A minibinder against a Planctomycetaceae antibiotic biosynthesis monooxygenase

The target monooxygenase: MALSELHPLAQEVSAQLGDHQGEFHMLVRFQVRNEHGPQLLNAFKTPITETRKEEGNIGYRVVQLATSQETFVVLEHWRNLAALDSHLKQPYLATLLDNLEPILTEPPAVDVFIEK

The starting minibinder, 70 residues long: QSERERRKKTPEIFKLTKESVRKKKSVEEVLELFLELGFISKEDIFFMKFLYAAYKYREELEEEEKKEKQ

Co-folded model of the target and the binder:
């Protein structure tokens, strides 16, 4: 793998950040059926542990929408774009996606927020 | 799109993307496939890119590790 290539998702985030350098947040929304909440939470145990060890990660947590048992959001806080790019190249993300494949009901939605 | 349509689309996005990575297709070739099949929403494309990259990088790392053991 060419380590100098920017991950395709990081390219999209870069475009949204424009000239902004430094910290940003991402909210990534996952939808599952009600009975699959425990499976989603289990699937995120390793990603949570490993992501928090990454030097460029400031925060990474899974929360559930208070008004819907089917909606979970991963709250991500990154030091900079390079940190996100490095994170996106970790093999445990493929394992996460394998674990989510049988339970996701729609493509995840991503919102990018600039630190104020 | 209805919730039923979303549920059918999500498994197909997984399947198509994983097959494309196994066949060594570029992300641009996968995008062309998605456009041809009508998977054109912002969420479809974003998810395809996320899947593509995650599976490609794991596959490449595993191939690198095999070379180092030989």
């Amino acid at each position: 793998m060419a380590l100098s290539e920017l991950h395709p998702l990081a390219q999209e985030v870069s475009a949204q950040l424009g000239d902004h350098q430094g910290e940003f947040h991402m909210l990534v929304r996952f939808q599952v059926r009600n009975e699959h909440g425990p499976q989603l939470l289990n699937a995120f145990k390793t990603p949570i542990t490993e992501t928090r060890k990454e030097e460029g990660n400031i925060g990474y947590r899974v929360v559930q929408l208070a008004t819907s048992q089917e909606t979970f959001v991963v709250l991500e806080h990154w030091r900079n774009l390079a940190a996100l790019d490095s994170h996106l190249k970790q093999p445990y993300l493929a394992t996460l996606l394998d674990n989510l494949e049988p339970i996701l009901t729609e493509p995840p939605a991503v919102d990018v927020f600039i630190e104020k | 799109q209805s919730e039923r349509e979303r549920r059918k689309k999500t498994p197909e996005i997984f399947k198509l993307t994983k097959e494309s990575v196994r066949k060594k297709k570029s992300v641009e070739e996968v995008l062309e496939l998605f456009l041809e099949l009508g998977f054109i929403s912002k969420e479809d494309i974003f998810f395809m890119k996320f899947l593509y990259a995650a599976y490609k990088y794991r596959e490449e790392l595993e191939e690198e590790e095999k070379k180092e053991k030989q």

The site is a hydrophobic patch formed by the target's Leu9, Leu88, Leu93, Leu97, Leu104 and Val110, bordered by prolines and by the acidic Glu12, Asp98, Glu101 and Glu106. The binder meets it with its first and third helices. Every binding verdict here comes from assessing the interface of a predicted structure, so neither structures nor outcomes are measured.

We begin with leucine in place of the binder's Phe46, arginine in place of Lys49 and lysine in place of Phe50. This candidate is a far poorer predicted binder than the start, with no reliable placement on the target. Originally both phenylalanines cover target Leu9, Phe50 also reaches Leu88 and Leu97, and Lys49 pairs with target Glu12. Burying a charge among leucines is a plausible cost, though the mutations cannot be separated.

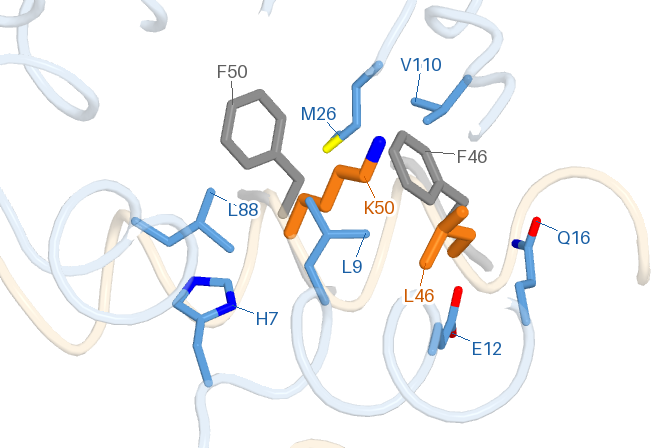
Lysine in place of Phe50 and leucine in place of Phe46, laid onto the earlier pose near target Leu9, Leu88 and Val110, with old side chains gray, new ones orange and target residues blue. These views use one predicted model apiece and draw its polar contacts as dashes; a bond that most other predictions lack is treated as absent in the text.

Isoleucine in place of Leu51, serine in place of Tyr55 and arginine in place of Glu60 also make a far poorer predicted binder, again without a trustworthy pose. In the start, Leu51 rests on target Leu97, Glu60 on target Met1, and Tyr55 lies against target Ala94 while hydrogen bonding to Asp98. Serine is probably too short to do both of the tyrosine's jobs.

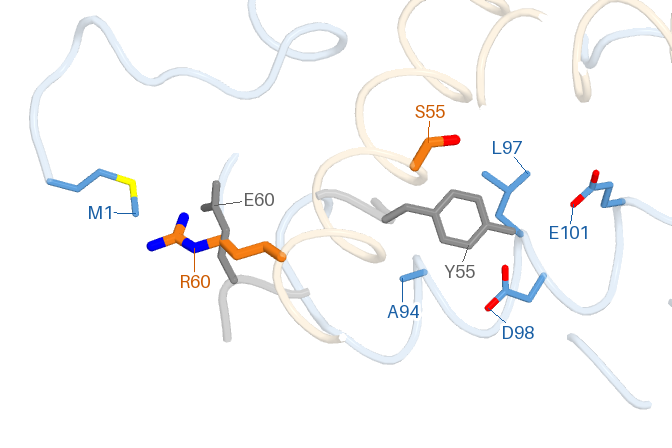
Serine in place of Tyr55 and arginine in place of Glu60, with target Met1, Ala94 and Asp98.

With tryptophan in place of Phe46, lysine in place of Leu51 and glutamine in place of Arg58, the candidate is a much poorer predicted binder. Its pose is uncertain, so only the old contacts guide us. Lysine would bring a charge to target Leu97, glutamine cannot keep Arg58's salt bridge to target Asp98, and tryptophan may crowd target Leu9 and Val110.

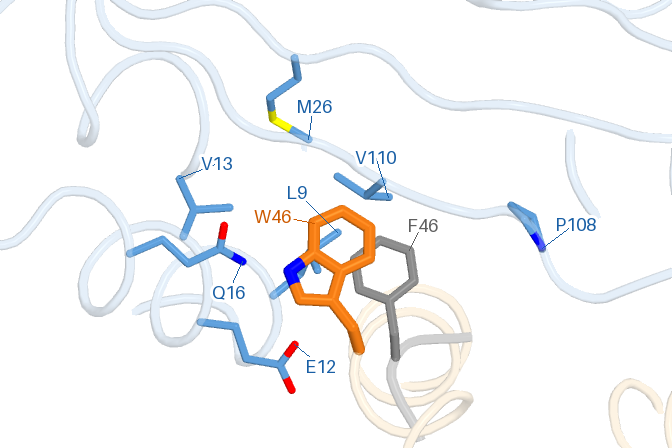
Tryptophan in place of Phe46, laid onto the earlier pose beside target Leu9, Glu12 and Val110.

Next come tyrosine in place of Phe14, serine in place of Glu43 and tyrosine in place of Phe46. The result is a far poorer predicted binder that finds no dependable position. Glu43 only grazes the target, whereas Phe14 sits on target Leu97, Glu101 and Leu104. Hydroxyls added at 14 and 46 may be poorly accommodated in such largely nonpolar surroundings.

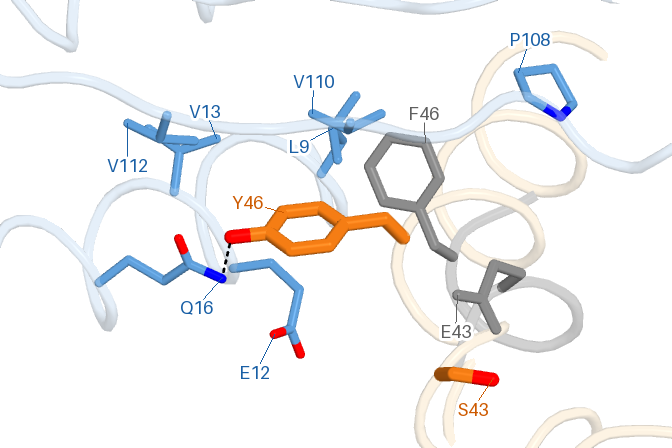
Tyrosine in place of Phe46 and serine in place of Glu43, with target Leu9, Pro108 and Val110.

Methionine in place of Phe46, leucine in place of Phe47 and isoleucine in place of Leu51 give a much poorer predicted binder, also without a credible pose. Phe47 originally lies across target Leu104, Pro107 and Pro108. All three replacements are hydrophobic, which suggests that shape matters here as well as greasiness.

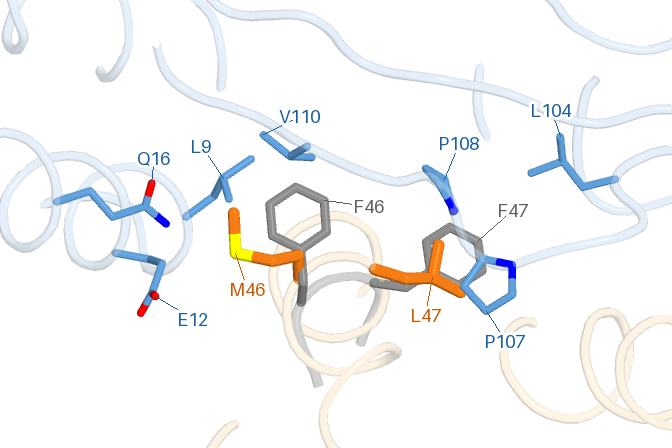
Methionine in place of Phe46 and leucine in place of Phe47, with target Leu9, Leu104, Pro107 and Pro108.

Another candidate has methionine in place of Gln1, asparagine in place of Arg7 and glutamine in place of Ala53, and is a far poorer predicted binder. Position 1 has no lasting contact either way. Asn7 trades an awkward approach to the like-charged target Arg33 for contact with Thr105, Gln53 meets target His7 as alanine did, and Glu60 leaves target Met1. Extra bulk at 53 is a suspect, but the contacts do not establish it.

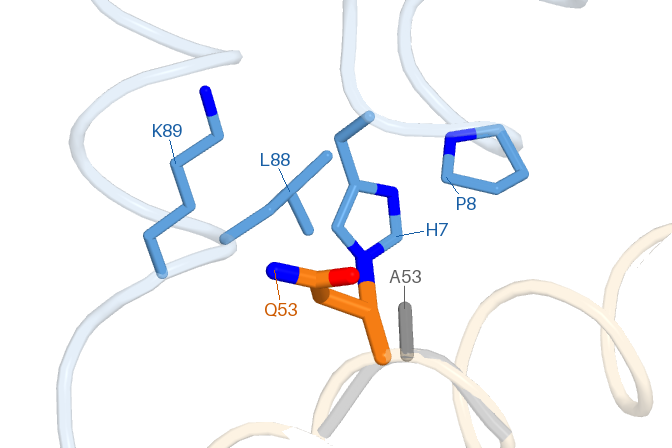
Glutamine in place of Ala53, with target His7, Pro8, Leu88 and Lys89.

Histidine in place of Val27, in the second helix, leaves predicted binding about the same. Unlike the valine, it reaches target Pro8, as Ala53 now does too. Losses elsewhere, including the salt bridge from Arg6 to target Glu106, may offset this. The start remains the running best.

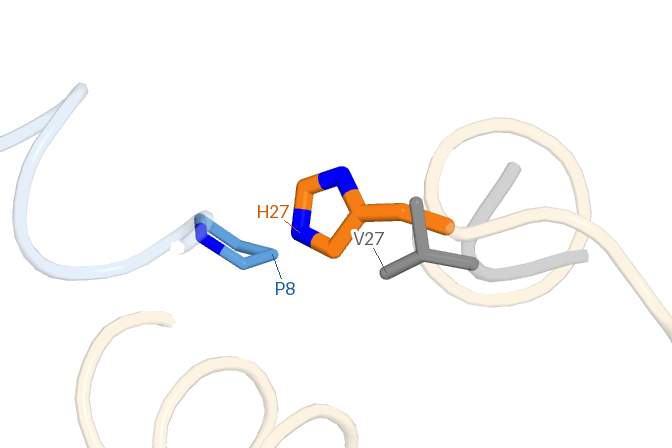
Histidine in place of Val27, beside target Pro8.

Glycine in place of Ala53 produces a far better predicted binder and becomes the running best. Alanine presses on target His7, while glycine only brushes His7 and Pro8. Binder Arg6, Ala54 and Glu60 also lose packing, so added contacts do not explain the gain. Removing the methyl group may let the third helix seat more comfortably, which would fit the poor showing of the candidate with glutamine here.

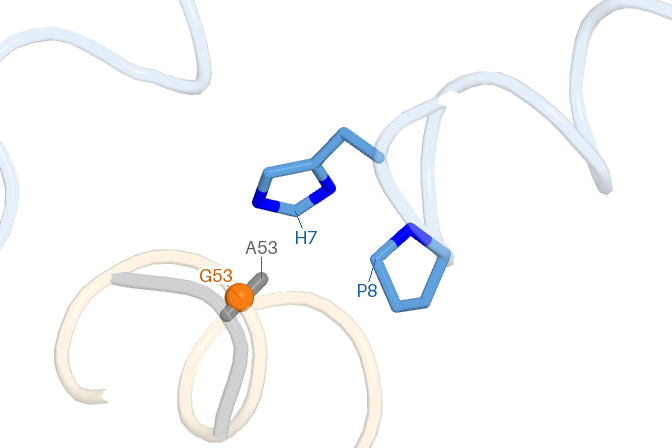
Glycine in place of Ala53, beside target His7 and Pro8.

On this Gly53 background, valine in place of Thr10 is neither a better nor a poorer predicted binder. The similarly sized valine keeps target Leu104 and Glu106 and adds Pro107, while binder Phe14 slips off Leu104. The threonine hydroxyl appears dispensable.

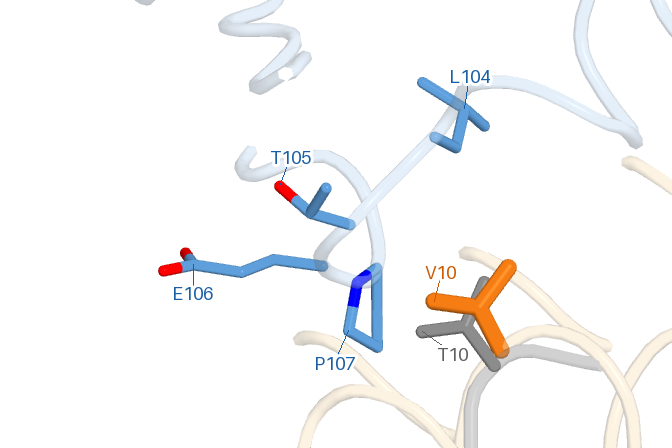
Valine in place of Thr10, with target Leu104, Glu106 and Pro107.

Glutamate in place of Leu61 makes little difference to predicted binding. The leucine's contact with target Pro91 fades to a graze, and Arg6 regains its packing against target Glu106. This end of the third helix seems to contribute little through position 61.

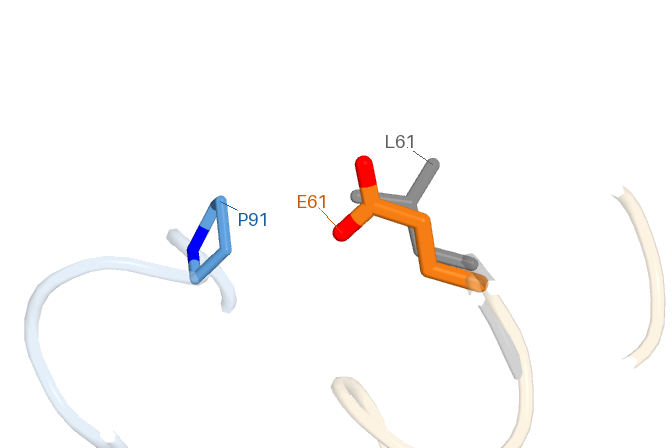
Glutamate in place of Leu61, beside target Pro91.

Histidine in place of Arg6 yields a comparable predicted binder. The arginine has no persistent contact in the running best, and histidine merely skims target Thr105, so little is lost or gained.

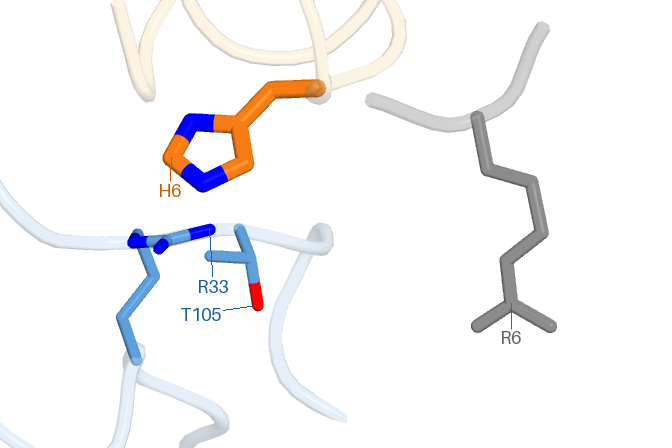
Histidine in place of Arg6, with the old binder laid onto the new pose near target Arg33 and Thr105.

Aspartate in place of Arg4, lysine in place of Pro11 and proline in place of Phe46 together give a better predicted binder, and all three are carried forward. Lys11 hydrogen bonds to the backbone of target Glu101, where proline offered no steady contact. Pro46 keeps target Val110 but gives up Leu9 and Glu12. Position 4 stays off the target, although neighboring Glu3 gains a salt bridge to target Arg33. Better anchoring of the first helix may outweigh the lost ring, but no single mutation can take the credit.

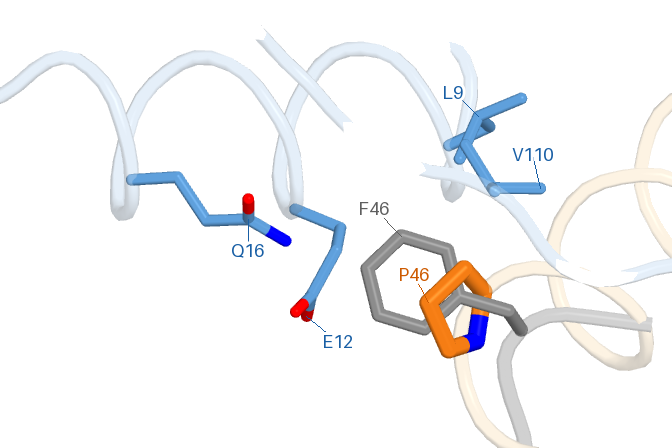
Proline in place of Phe46, with target Leu9, Glu12 and Val110.

Against this new running best, threonine in place of Phe50 is an about equal predicted binder. The ring spans target Leu9, Leu88, Leu93 and Leu97, while threonine reaches only Leu9. The contacts do not explain why so much packing can go at no evident cost.

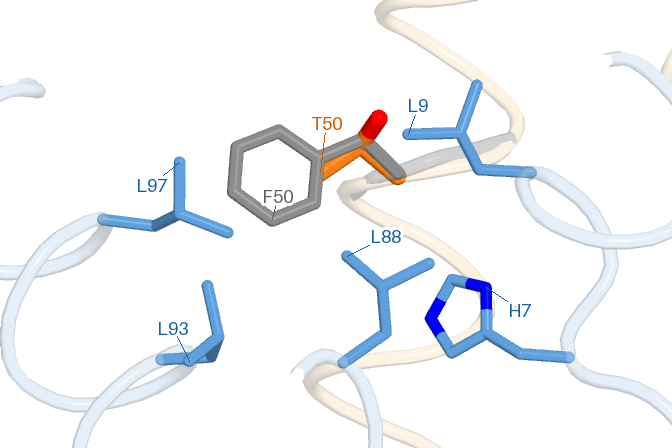
Threonine in place of Phe50, with target Leu9, Leu88, Leu93 and Leu97.

Combining tyrosine in place of Phe50, glutamate in place of Leu51 and isoleucine in place of Arg58 makes a poorer predicted binder. Tyrosine retains the ring's leucine contacts. Glu51, however, sets a carboxylate against target Leu97, and Ile58 touches target Pro91 and Ala94 but forfeits the salt bridge to Asp98. Lys11 also loses its hydrogen bond. The mutations at 51 and 58 look the likelier causes, since both make the binder more negative beside an acidic rim.

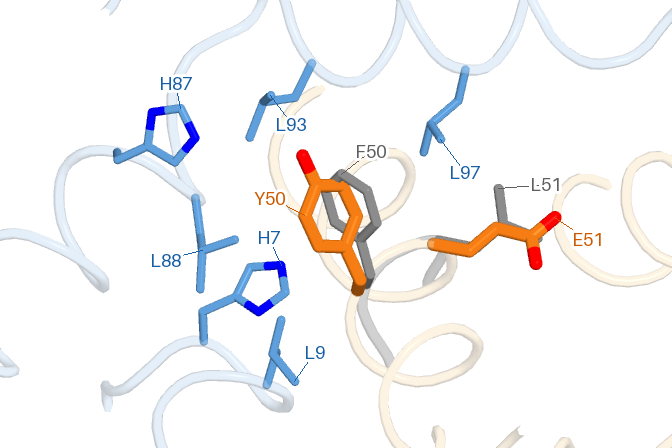
Tyrosine in place of Phe50 and glutamate in place of Leu51, with target Leu9, Leu88, Leu93 and Leu97.

Lysine in place of Arg6, proline in place of Lys11 and phenylalanine in place of Pro46 leave predicted binding essentially level. Lys6 keeps the arginine's salt bridge to target Glu106. The restored Phe46 recovers target Leu9 and Glu12, while the hydrogen bond from position 11 and the Glu3 salt bridge disappear. This looks like an even trade, and it suggests that the pair Lys11 and Pro46 is not essential. The running best keeps both.

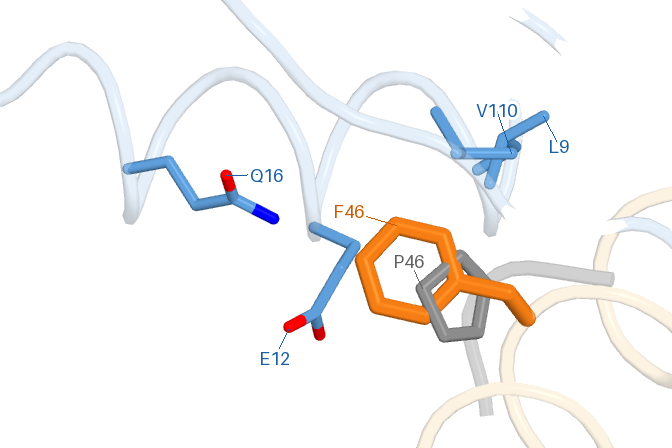
Phenylalanine in place of Pro46, with target Leu9, Glu12 and Val110.

With asparagine in place of Phe50, the candidate is a similar predicted binder to the running best. Like threonine, it holds only target Leu9 among the leucines, and binder Lys18 gains a salt bridge to target Asp98. On this background, position 50 apparently accepts a smaller, neutral polar side chain.

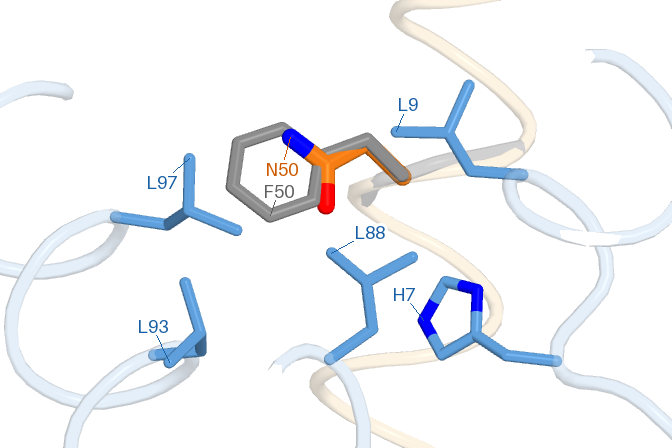
Asparagine in place of Phe50, with target Leu9, Leu88, Leu93 and Leu97.

Tryptophan in place of Phe47, arginine in place of Lys49 and phenylalanine in place of Tyr57 bring no clear change in predicted binding. Trp47 keeps target Pro107 and Pro108 and extends to Phe30, Leu97 and Leu104. Arg49 exchanges the salt bridge with target Glu12 for hydrogen bonds to Gln11 and the Pro8 backbone, and Phe57 stays on target His7 and Lys89. Binder Lys9 and Thr10 lose packing, perhaps cancelling what the larger ring adds.

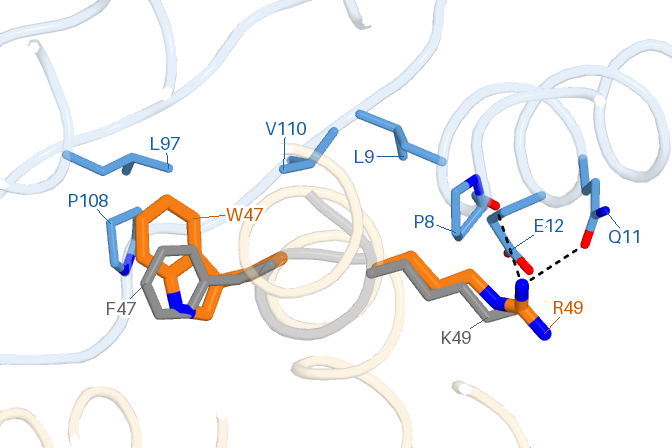
Arginine in place of Lys49 and tryptophan in place of Phe47, with target Pro8, Gln11, Glu12, Leu97 and Pro108.

The overall best, a far better predicted binder than the start, carries Asp4, Lys11, Pro46 and Gly53: QSEDERRKKTKEIFKLTKESVRKKKSVEEVLELFLELGFISKEDIPFMKFLYGAYKYREELEEEEKKEKQ

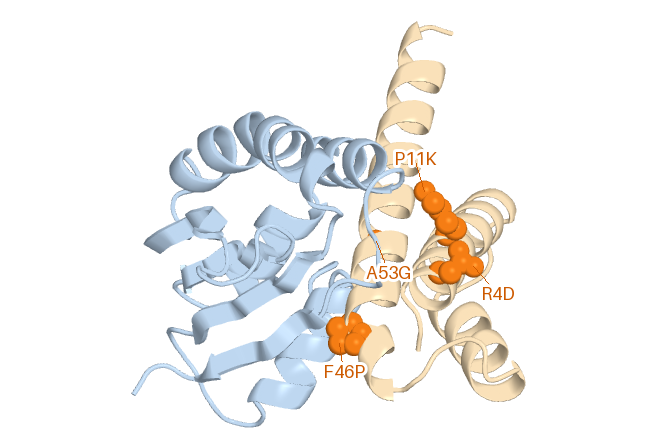
The whole final complex, with the target pale blue, the binder pale orange and side chains that differ from the start as orange spheres.

The predictions favor a binder with a nonpolar center and polar contacts around it. Binder Phe14 and Leu51 cover target Leu97, an aromatic ring at 47 lies on target Pro107 and Pro108, and another at 57 meets target His7and Lys89. Around these, binder Lys49, Arg58, Lys18 and Arg6 pair with target Glu12, Asp98, Glu101 and Glu106 respectively, and Tyr55 hydrogen bonds to Asp98, though most of these contacts are not tested singly. The clearest preference is for glycine at binder position 53, opposite target His7.

With Gly53 present, the predictions allow threonine or valine at 10, leucine or glutamate at 61, and proline or phenylalanine at 46 in the combinations tried. In the best design, threonine or asparagine can also stand in for Phe50. They disfavor candidates that put a charge at 50 or 51, add bulk at 53, remove the side chains at 55 or 58 that engage target Asp98, or reshape several central hydrophobic residues of the starting design at once. Each of those warnings rests on mutations made in combination.